Designing a minibinder against GreA

The surface of GreA that this binder covers is a patch of strands and short helices, flanked by proline-bearing turns, where nonpolar side chains lie among charged ones. GreA is a bacterial transcription elongation factor, and the binder is a helical protein of 64 residues. All structures and binding outcomes here come from a model, not from measurement.

Target sequence: MTDKPVPLTREGKAKLEVELEELRMARKAIAERIHNAQELGSSQADAEYEDAKQEQGRTEGRILELEDILRRGTVIDEVSAHHANRVMVGSGVEVEQDGKRHHYRIVGAPEADPAGGKISNESPVGSALLGKSVGDSVDVNVPRGVIKVKILKID

Starting binder sequence: SEAREDLRRFREAFRAFKKAHKEGKLTKKNIKEMYRRYEALRAKHPGVLSEEEWERIEQYLILL

Predicted starting complex, target first:
Amino acid sequence: MTDKPVPLTREGKAKLEVELEELRMARKAIAERIHNAQELGSSQADAEYEDAKQEQGRTEGRILELEDILRRGTVIDEVSAHHANRVMVGSGVEVEQDGKRHHYRIVGAPEADPAGGKISNESPVGSALLGKSVGDSVDVNVPRGVIKVKILKID
Amino acid sequence: SEAREDLRRFREAFRAFKKAHKEGKLTKKNIKEMYRRYEALRAKHPGVLSEEEWERIEQYLILL
């Protein structure tokens, strides 16, 4: 299951690579804080040690997550997505949803940003749109029931 | 009231969820849990939020 390819834009992959490098640099600084706290042996040093250990846990967890994403990452063909007759990861899609028009760009889950119109290929809406054509209507199961989403344009 | 308190707890959870998303820390478990909280609140207290407010929250969740 975790071996599933993760679609990434070229820009998205580059951003994740930068984040990973920054975290690897932070890893070293955190290790030094832990070492220094261990040498002091005071109650203040105990608190500093616990703070650094907590930050280490968060940092190592994010590093593992990014390493897995990048190991499974596949750079999508954005040019083909722009010219496709069917929705694919990387496509822009104009839809009518609940009588309102929305423009979405389908991206891999790590790049999703609903406020910016980037929707996850794994989301209820994103997954339902994949493989569909202009003029298609899809029913999407959401907490309030079923909504109907009609594809007006692929770009 | 129970409805007011349940809404307060939900808003705290949703605020934490949005913060985790902004910080790049969302997981599939976080998303599933936020769905569960939304469904539970809506089923128990459908009148605690307007339809527009329910739709705004749902729209955010169904795109992740």

Substitutions are always in the binder. Each trial is compared with the reference, the best design so far, which begins as the starting binder.

Trial 1. With threonine in place of Glu39, arginine in place of Leu63 and tryptophan in place of Leu64, would you call the binder stronger or weaker?

Prediction: Much weaker, with no reliable pose. In the reference, Glu39 rests on target Pro143, Leu64 on target Pro114, and Leu63, in the third helix, among target Tyr104, Pro114, Ile119 and Val125. A charged arginine probably suits that nonpolar cluster poorly.

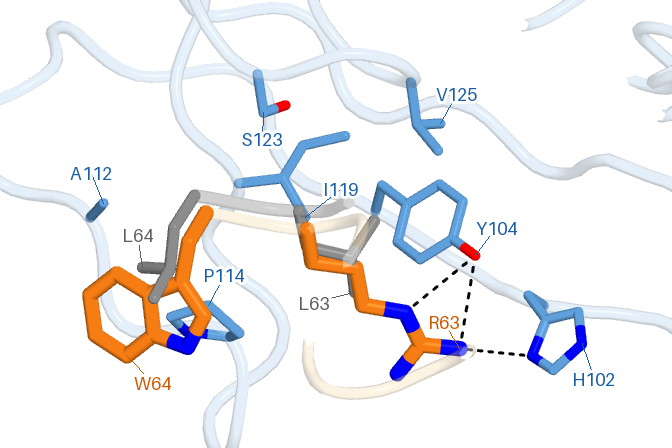
Arginine 63 and tryptophan 64 near target Tyr104, Pro114 and Ile119, with old side chains gray, new ones orange and target residues blue. The close-ups each come from a single predicted structure, whose polar contacts are dashed; only those that persist from model to model count as bonds in the text.

Trial 2. Are valine in place of Glu58 and tryptophan in place of Leu63 expected to increase affinity?

Prediction: No; a large decrease is expected, and the binder cannot be placed with confidence. Valine cannot keep the salt bridge from Glu58 to target Arg144, and tryptophan may be too bulky for leucine's site.

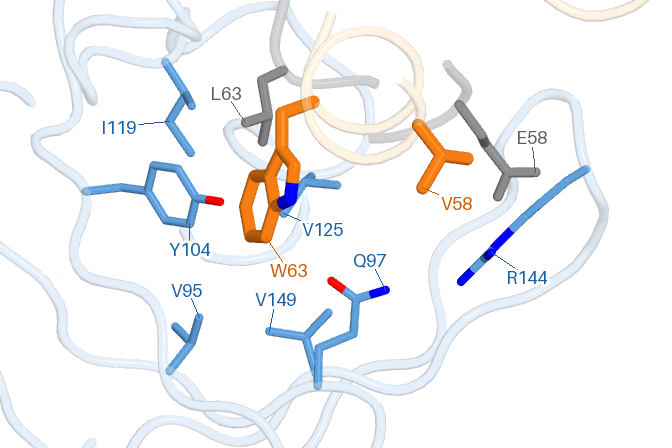
Valine 58 and tryptophan 63 with target Tyr104, Val125 and Arg144.

Trial 3. Do phenylalanine in place of Tyr38, arginine in place of Gln59 and valine in place of Ile62 leave binding intact?

Prediction: No, they impair it, leaving the pose uncertain. Tyr38 lies against target Pro143, Gln59 hydrogen-bonds to target Gln97 and Tyr104, and Ile62 contacts target Val125 and Val142. Disturbing any of these could be responsible.

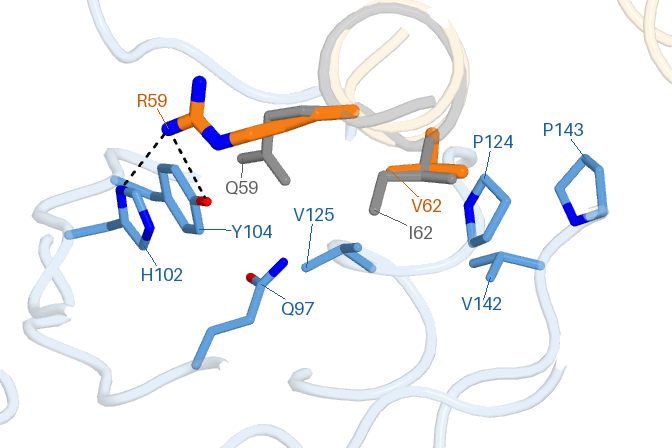
Arginine 59 and valine 62 with target Gln97, Tyr104 and Val125.

Trial 4. Does binding get worse or better with lysine in place of Glu39, isoleucine in place of Leu61 and aspartate in place of Ile62?

Prediction: Most likely neither, so the reference stays. The binder shifts: Asp62 forms a salt bridge with target Arg144, Ile61 reaches target Pro143, and Glu55 pairs with target Lys100. Positions 38 and 39 leave that proline, while His21 and Gly24 lose hydrogen bonds. Gains and losses seem to cancel.

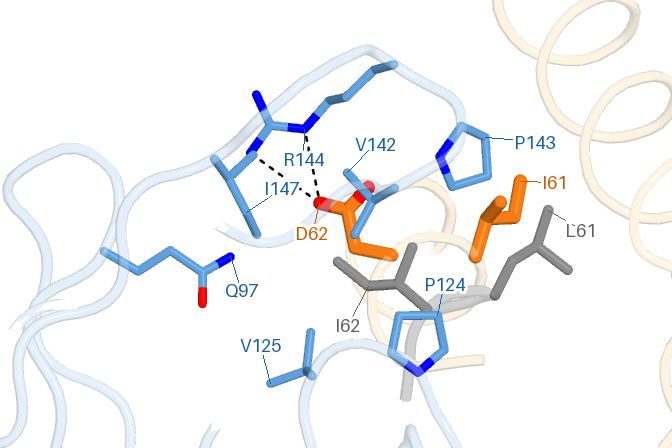
Isoleucine 61 and aspartate 62 with target Pro143 and Arg144.

Trial 5. Would proline in place of Gly24 and tyrosine in place of Leu63 hurt how this binder sticks?

Prediction: Yes, badly, and no dependable pose emerges. The backbone of Gly24 hydrogen-bonds to target Arg62, and rigid proline could distort this loop. Tyrosine may also crowd the nonpolar site that Leu63 fills.

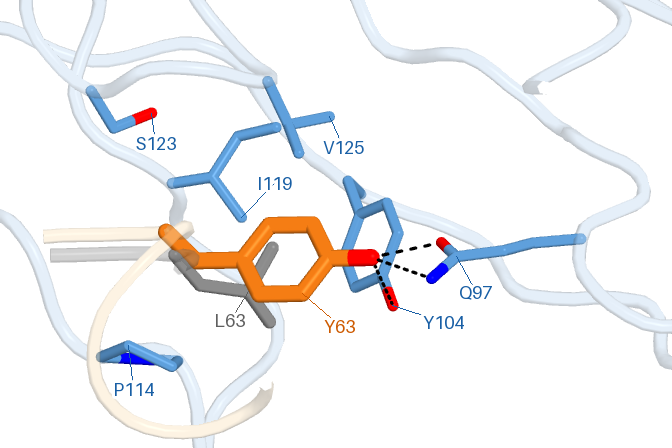
Tyrosine 63 with target Tyr104, Ile119 and Val125.

Trial 6. Is the binder stronger or weaker with tryptophan in place of Glu58 and glutamine in place of Leu63?

Prediction: Far weaker, with its position unresolved. Tryptophan removes the charge facing target Arg144. Glutamine is near leucine in size but polar, which suggests that size alone may not satisfy position 63.

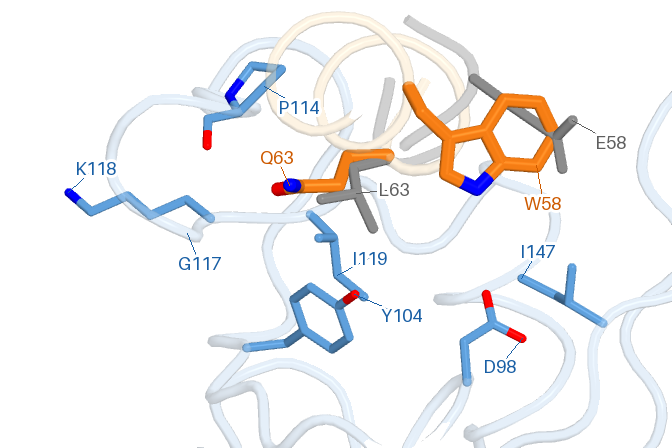
Tryptophan 58 and glutamine 63 with target Asp98, Tyr104 and Ile119.

Trial 7. Should leucine in place of Gln59 and aspartate in place of Ile62 raise affinity?

Prediction: Yes, an increase is expected, and this becomes the reference. The binder shifts much as in trial 4, giving up the His21 and Gly24 hydrogen bonds and the Tyr38 contact. Asp62 trades nonpolar contacts for a salt bridge with target Arg144, despite the like charge of target Asp98 nearby. Glu55 pairs with target Lys100, Tyr35 meets target Arg144, and Tyr60 reaches target Ala115. Leu59 only brushes target Gln97, His102 and Tyr104. Since Asp62 brought no net gain in trial 4, the combination probably matters.

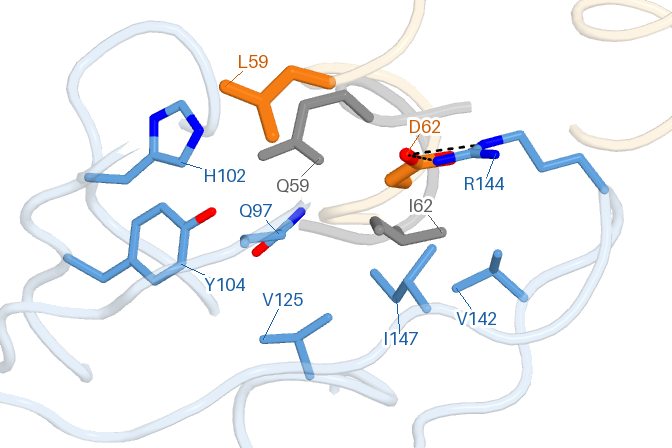
Leucine 59 and aspartate 62 with target His102, Tyr104 and Arg144.

Trial 8. Does binding survive aspartate in place of Glu55, methionine in place of Glu58 and phenylalanine in place of Leu63?

Prediction: No, it is severely impaired, and the model finds no convincing pose. Aspartate shortens the acid paired with target Lys100, methionine cannot form a salt bridge with target Arg144, and a flat ring may fit poorly where branched Leu63 sits.

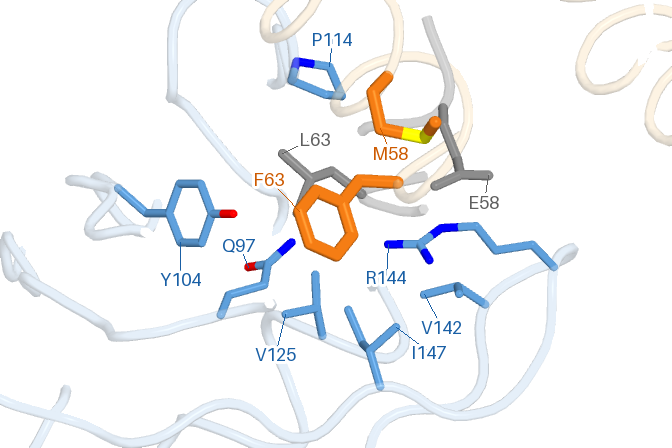
Methionine 58 and phenylalanine 63 with target Tyr104, Val125 and Arg144.

Trial 9. Can you tell whether binding gets worse or better with glutamine in place of Tyr60 and phenylalanine in place of Leu64?

Prediction: Most likely neither. Gln60 keeps tyrosine's contact with target Ala115 but loses target Pro114. Phe64 settles against that proline, which Leu64 only grazes, so one contact may replace the other. The reference stays.

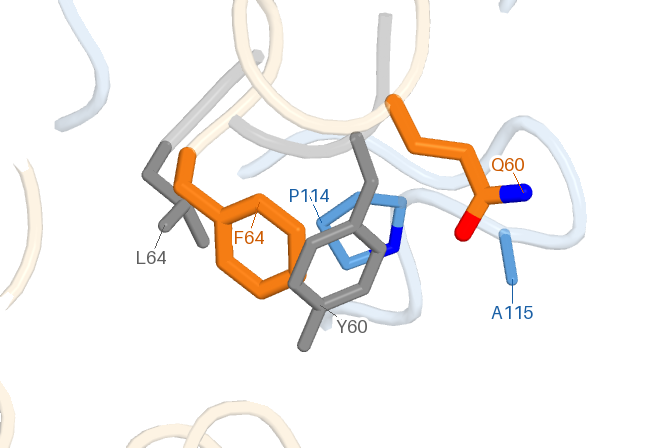
Glutamine 60 and phenylalanine 64 with target Pro114 and Ala115.

Trial 10. Would glutamate in place of Asn30, glutamine in place of Arg36 and glutamate in place of Ala43 hurt binding?

Prediction: No, likely no real effect. These second-helix positions make no lasting contact with the target before or after, which may be why the added negative charge is tolerated. None is kept.

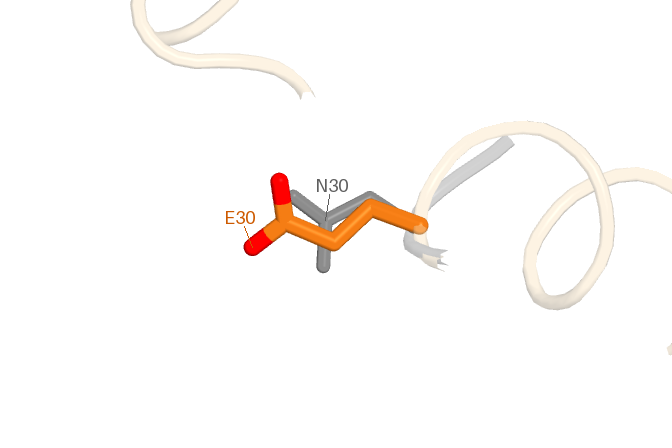
Glutamate 30, with no target residue close enough to draw.

Trial 11. With leucine in place of Phe17 and glutamine in place of Lys18, would you call the binder stronger or weaker?

Prediction: Stronger, and both join the reference. Neither first-helix position touches the target steadily in either design, so contacts do not explain the gain. An effect on the binder's own packing is possible.

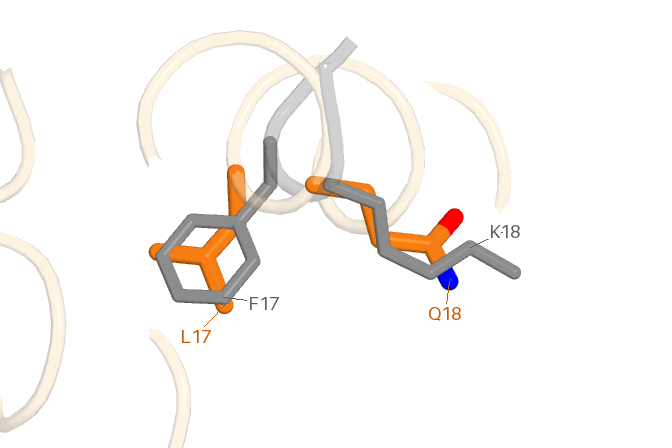
Leucine 17 and glutamine 18, with no target residue close enough to draw.

Trial 12. Are tyrosine in place of Glu23 and aspartate in place of Glu55 expected to increase affinity?

Prediction: No; no change is expected, and the reference stays. Glu23 skims target Glu65, whereas Tyr23 leans on target Arg62. Asp55 still pairs with target Lys100, so the shorter acid is an unlikely cause of the loss in trial 8.

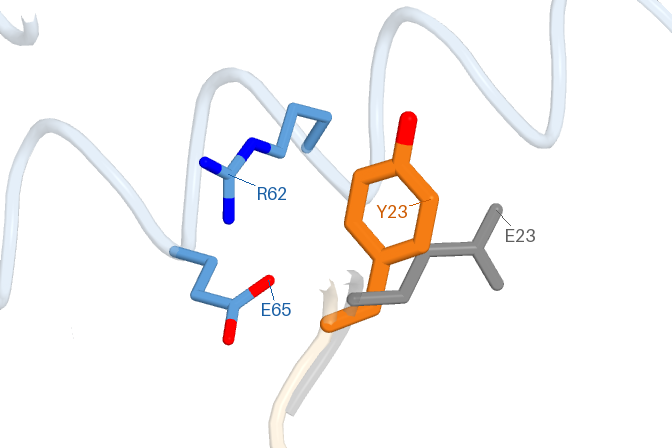
Tyrosine 23 with target Arg62 and Glu65.

Trial 13. Do phenylalanine in place of Leu59 and glutamate in place of Asp62 leave binding intact?

Prediction: No, they impair it greatly, and no trustworthy pose remains. In the reference, Leu59 now rests on target His102, and Asp62 on target Arg144 and Ile147. Both replacements preserve the general chemistry but are larger, so space may be tight at either position.

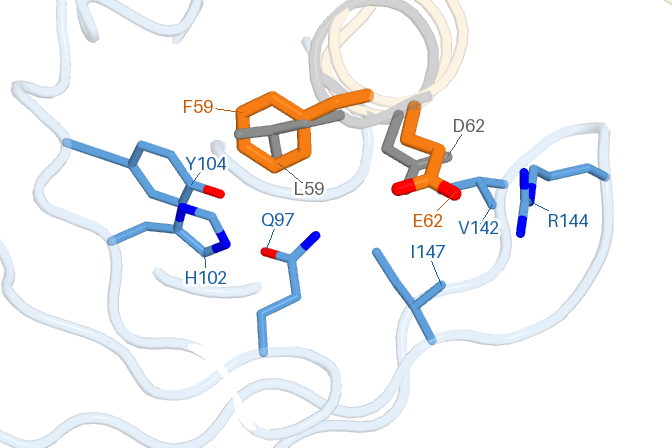
Phenylalanine 59 and glutamate 62 with target His102, Arg144 and Ile147.

Trial 14. Does binding get worse or better with alanine in place of Lys22, lysine in place of Glu39 and aspartate in place of Leu63?

Prediction: Much worse, most likely, with no settled pose. Lys22 and Glu39 make only glancing contact with target Arg62 and Arg144, respectively. The likelier cause is Asp63, which would bury a charge against target Tyr104, Ile119 and Val125.

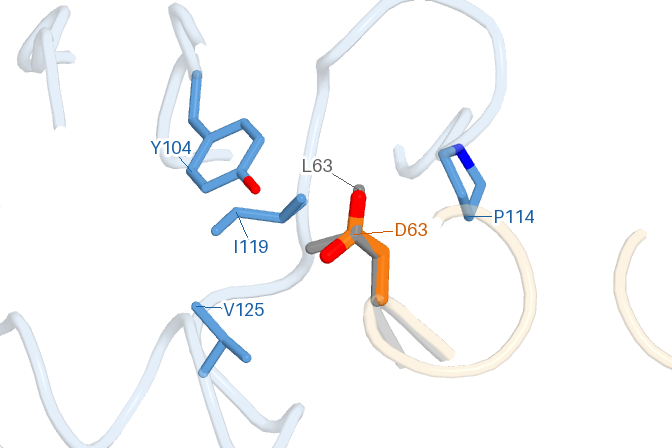
Aspartate 63, laid onto the reference pose, with target Tyr104, Ile119 and Val125.

Trial 15. Would phenylalanine in place of Leu17, alanine in place of Lys25 and threonine in place of Gly47 hurt how this binder sticks?

Prediction: Yes, it is predicted to hurt. None of these positions holds a target contact before or after, but His21 comes away from target Ala112. Restoring Phe17 may undo the gain of trial 11, though its effect is not isolated.

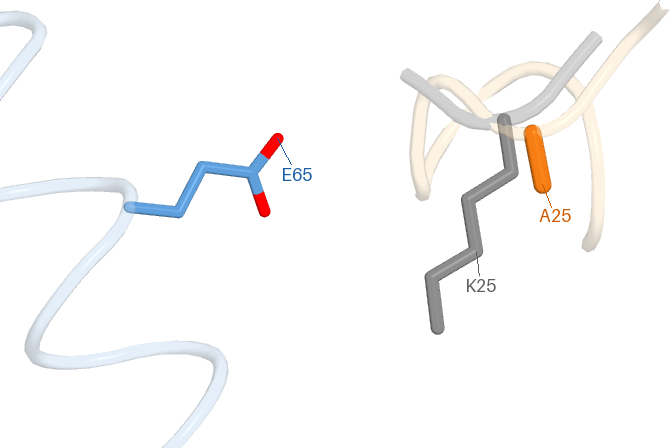
Alanine 25 with target Glu65.

Trial 16. Is the binder stronger or weaker with leucine in place of Asp62 and methionine in place of Leu64?

Prediction: Much weaker, despite several new contacts. Leu62 touches target Ile147, backbone hydrogen bonds form to target Val125, Ser120 and Arg144, and Met64 covers target Ala112 and Pro114. However, the salt bridge from position 62 is gone, and Glu58, His21 and Lys32 lose their packing against target Arg144, Pro114 and Pro143, respectively. Those losses appear to matter more.

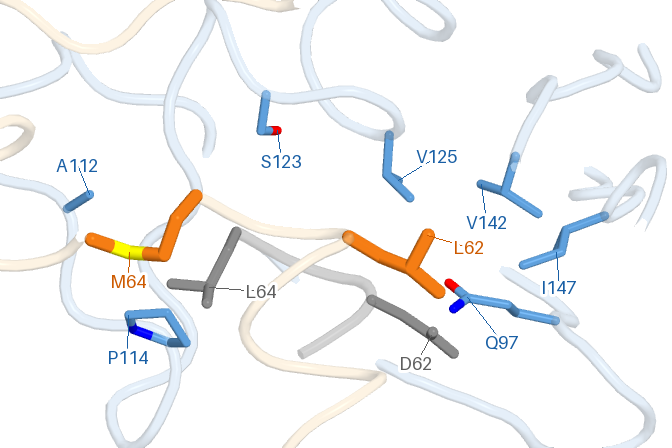
Leucine 62 and methionine 64 with target Pro114, Val125 and Ile147.

Trial 17. Should arginine in place of Gly24, asparagine in place of Lys32 and isoleucine in place of Leu61 raise affinity?

Prediction: Yes, an increase is expected, and all three enter the reference. Ile61 packs against target Pro143, which Leu61 does not reach, while Asn32 loosens lysine's contact there and Asp62 leaves target Ile147. Arg24 extends from a previously unengaged loop position to graze target Glu65, Ile69, Ala109 and Pro110. Extra proline coverage and a positive charge near glutamate may both help.

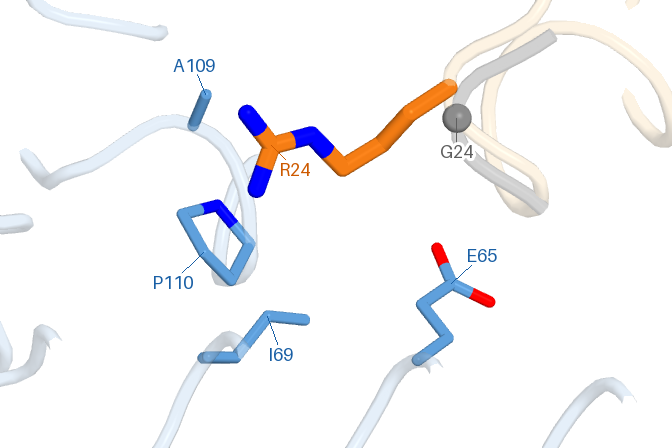
Arginine 24 with target Glu65, Ile69, Ala109 and Pro110.

Trial 18. Do phenylalanine in place of His21 and threonine in place of Gly47 leave binding intact?

Prediction: Yes, essentially untouched, so the reference stays. Phe21 covers target Ala112 and Pro114 as histidine does, suggesting that either ring serves. Thr47 stays clear of the target, and Ile31 loses contact with target Pro143 at no evident cost.

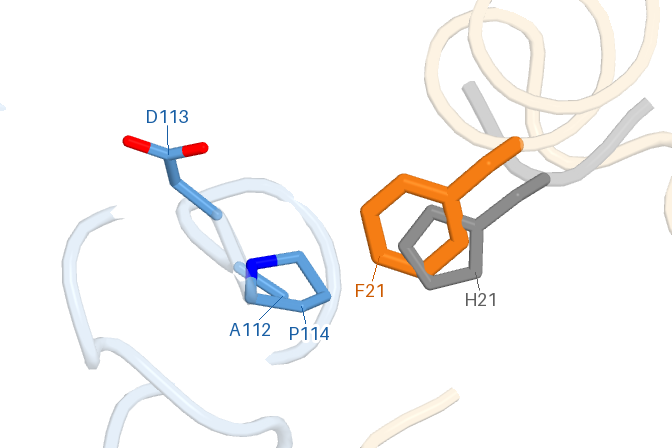
Phenylalanine 21 with target Ala112 and Pro114.

The best design comes from trial 17 and carries Leu17, Gln18, Arg24, Asn32, Leu59, Ile61 and Asp62. It is predicted to bind far better than the starting binder, with a confidently modelled interface.

Final binder sequence: SEAREDLRRFREAFRALQKAHKERKLTKKNINEMYRRYEALRAKHPGVLSEEEWERIELYIDLL

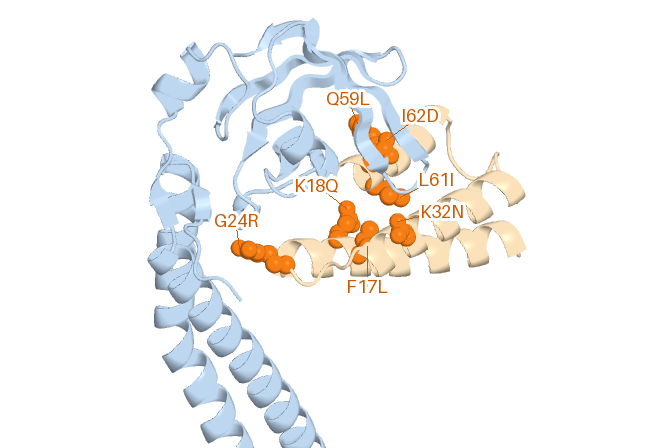
The whole final complex, with the target pale blue, the binder pale orange and side chains that differ from the start as orange spheres.

The predictions favor an interface carried mainly by the binder's third helix. They favor leucine at 63, against target Tyr104, Ile119 and Val125: every variant with a charged, polar or aromatic replacement fares far worse, although each includes other substitutions. They favor Glu58 and Asp62 facing target Arg144, either acid at 55 for target Lys100, and Leu59 beside target His102.

Around this core, the favored design covers the prolines, with Ile31, Tyr35 and Ile61 on target Pro143, and Tyr60 and a ring at 21 on target Pro114. Leu17 with Gln18 is also favored, though neither touches the target. The predictions argue against replacing Leu63, removing the acids at 58 or 62, or enlarging positions 59 and 62 together.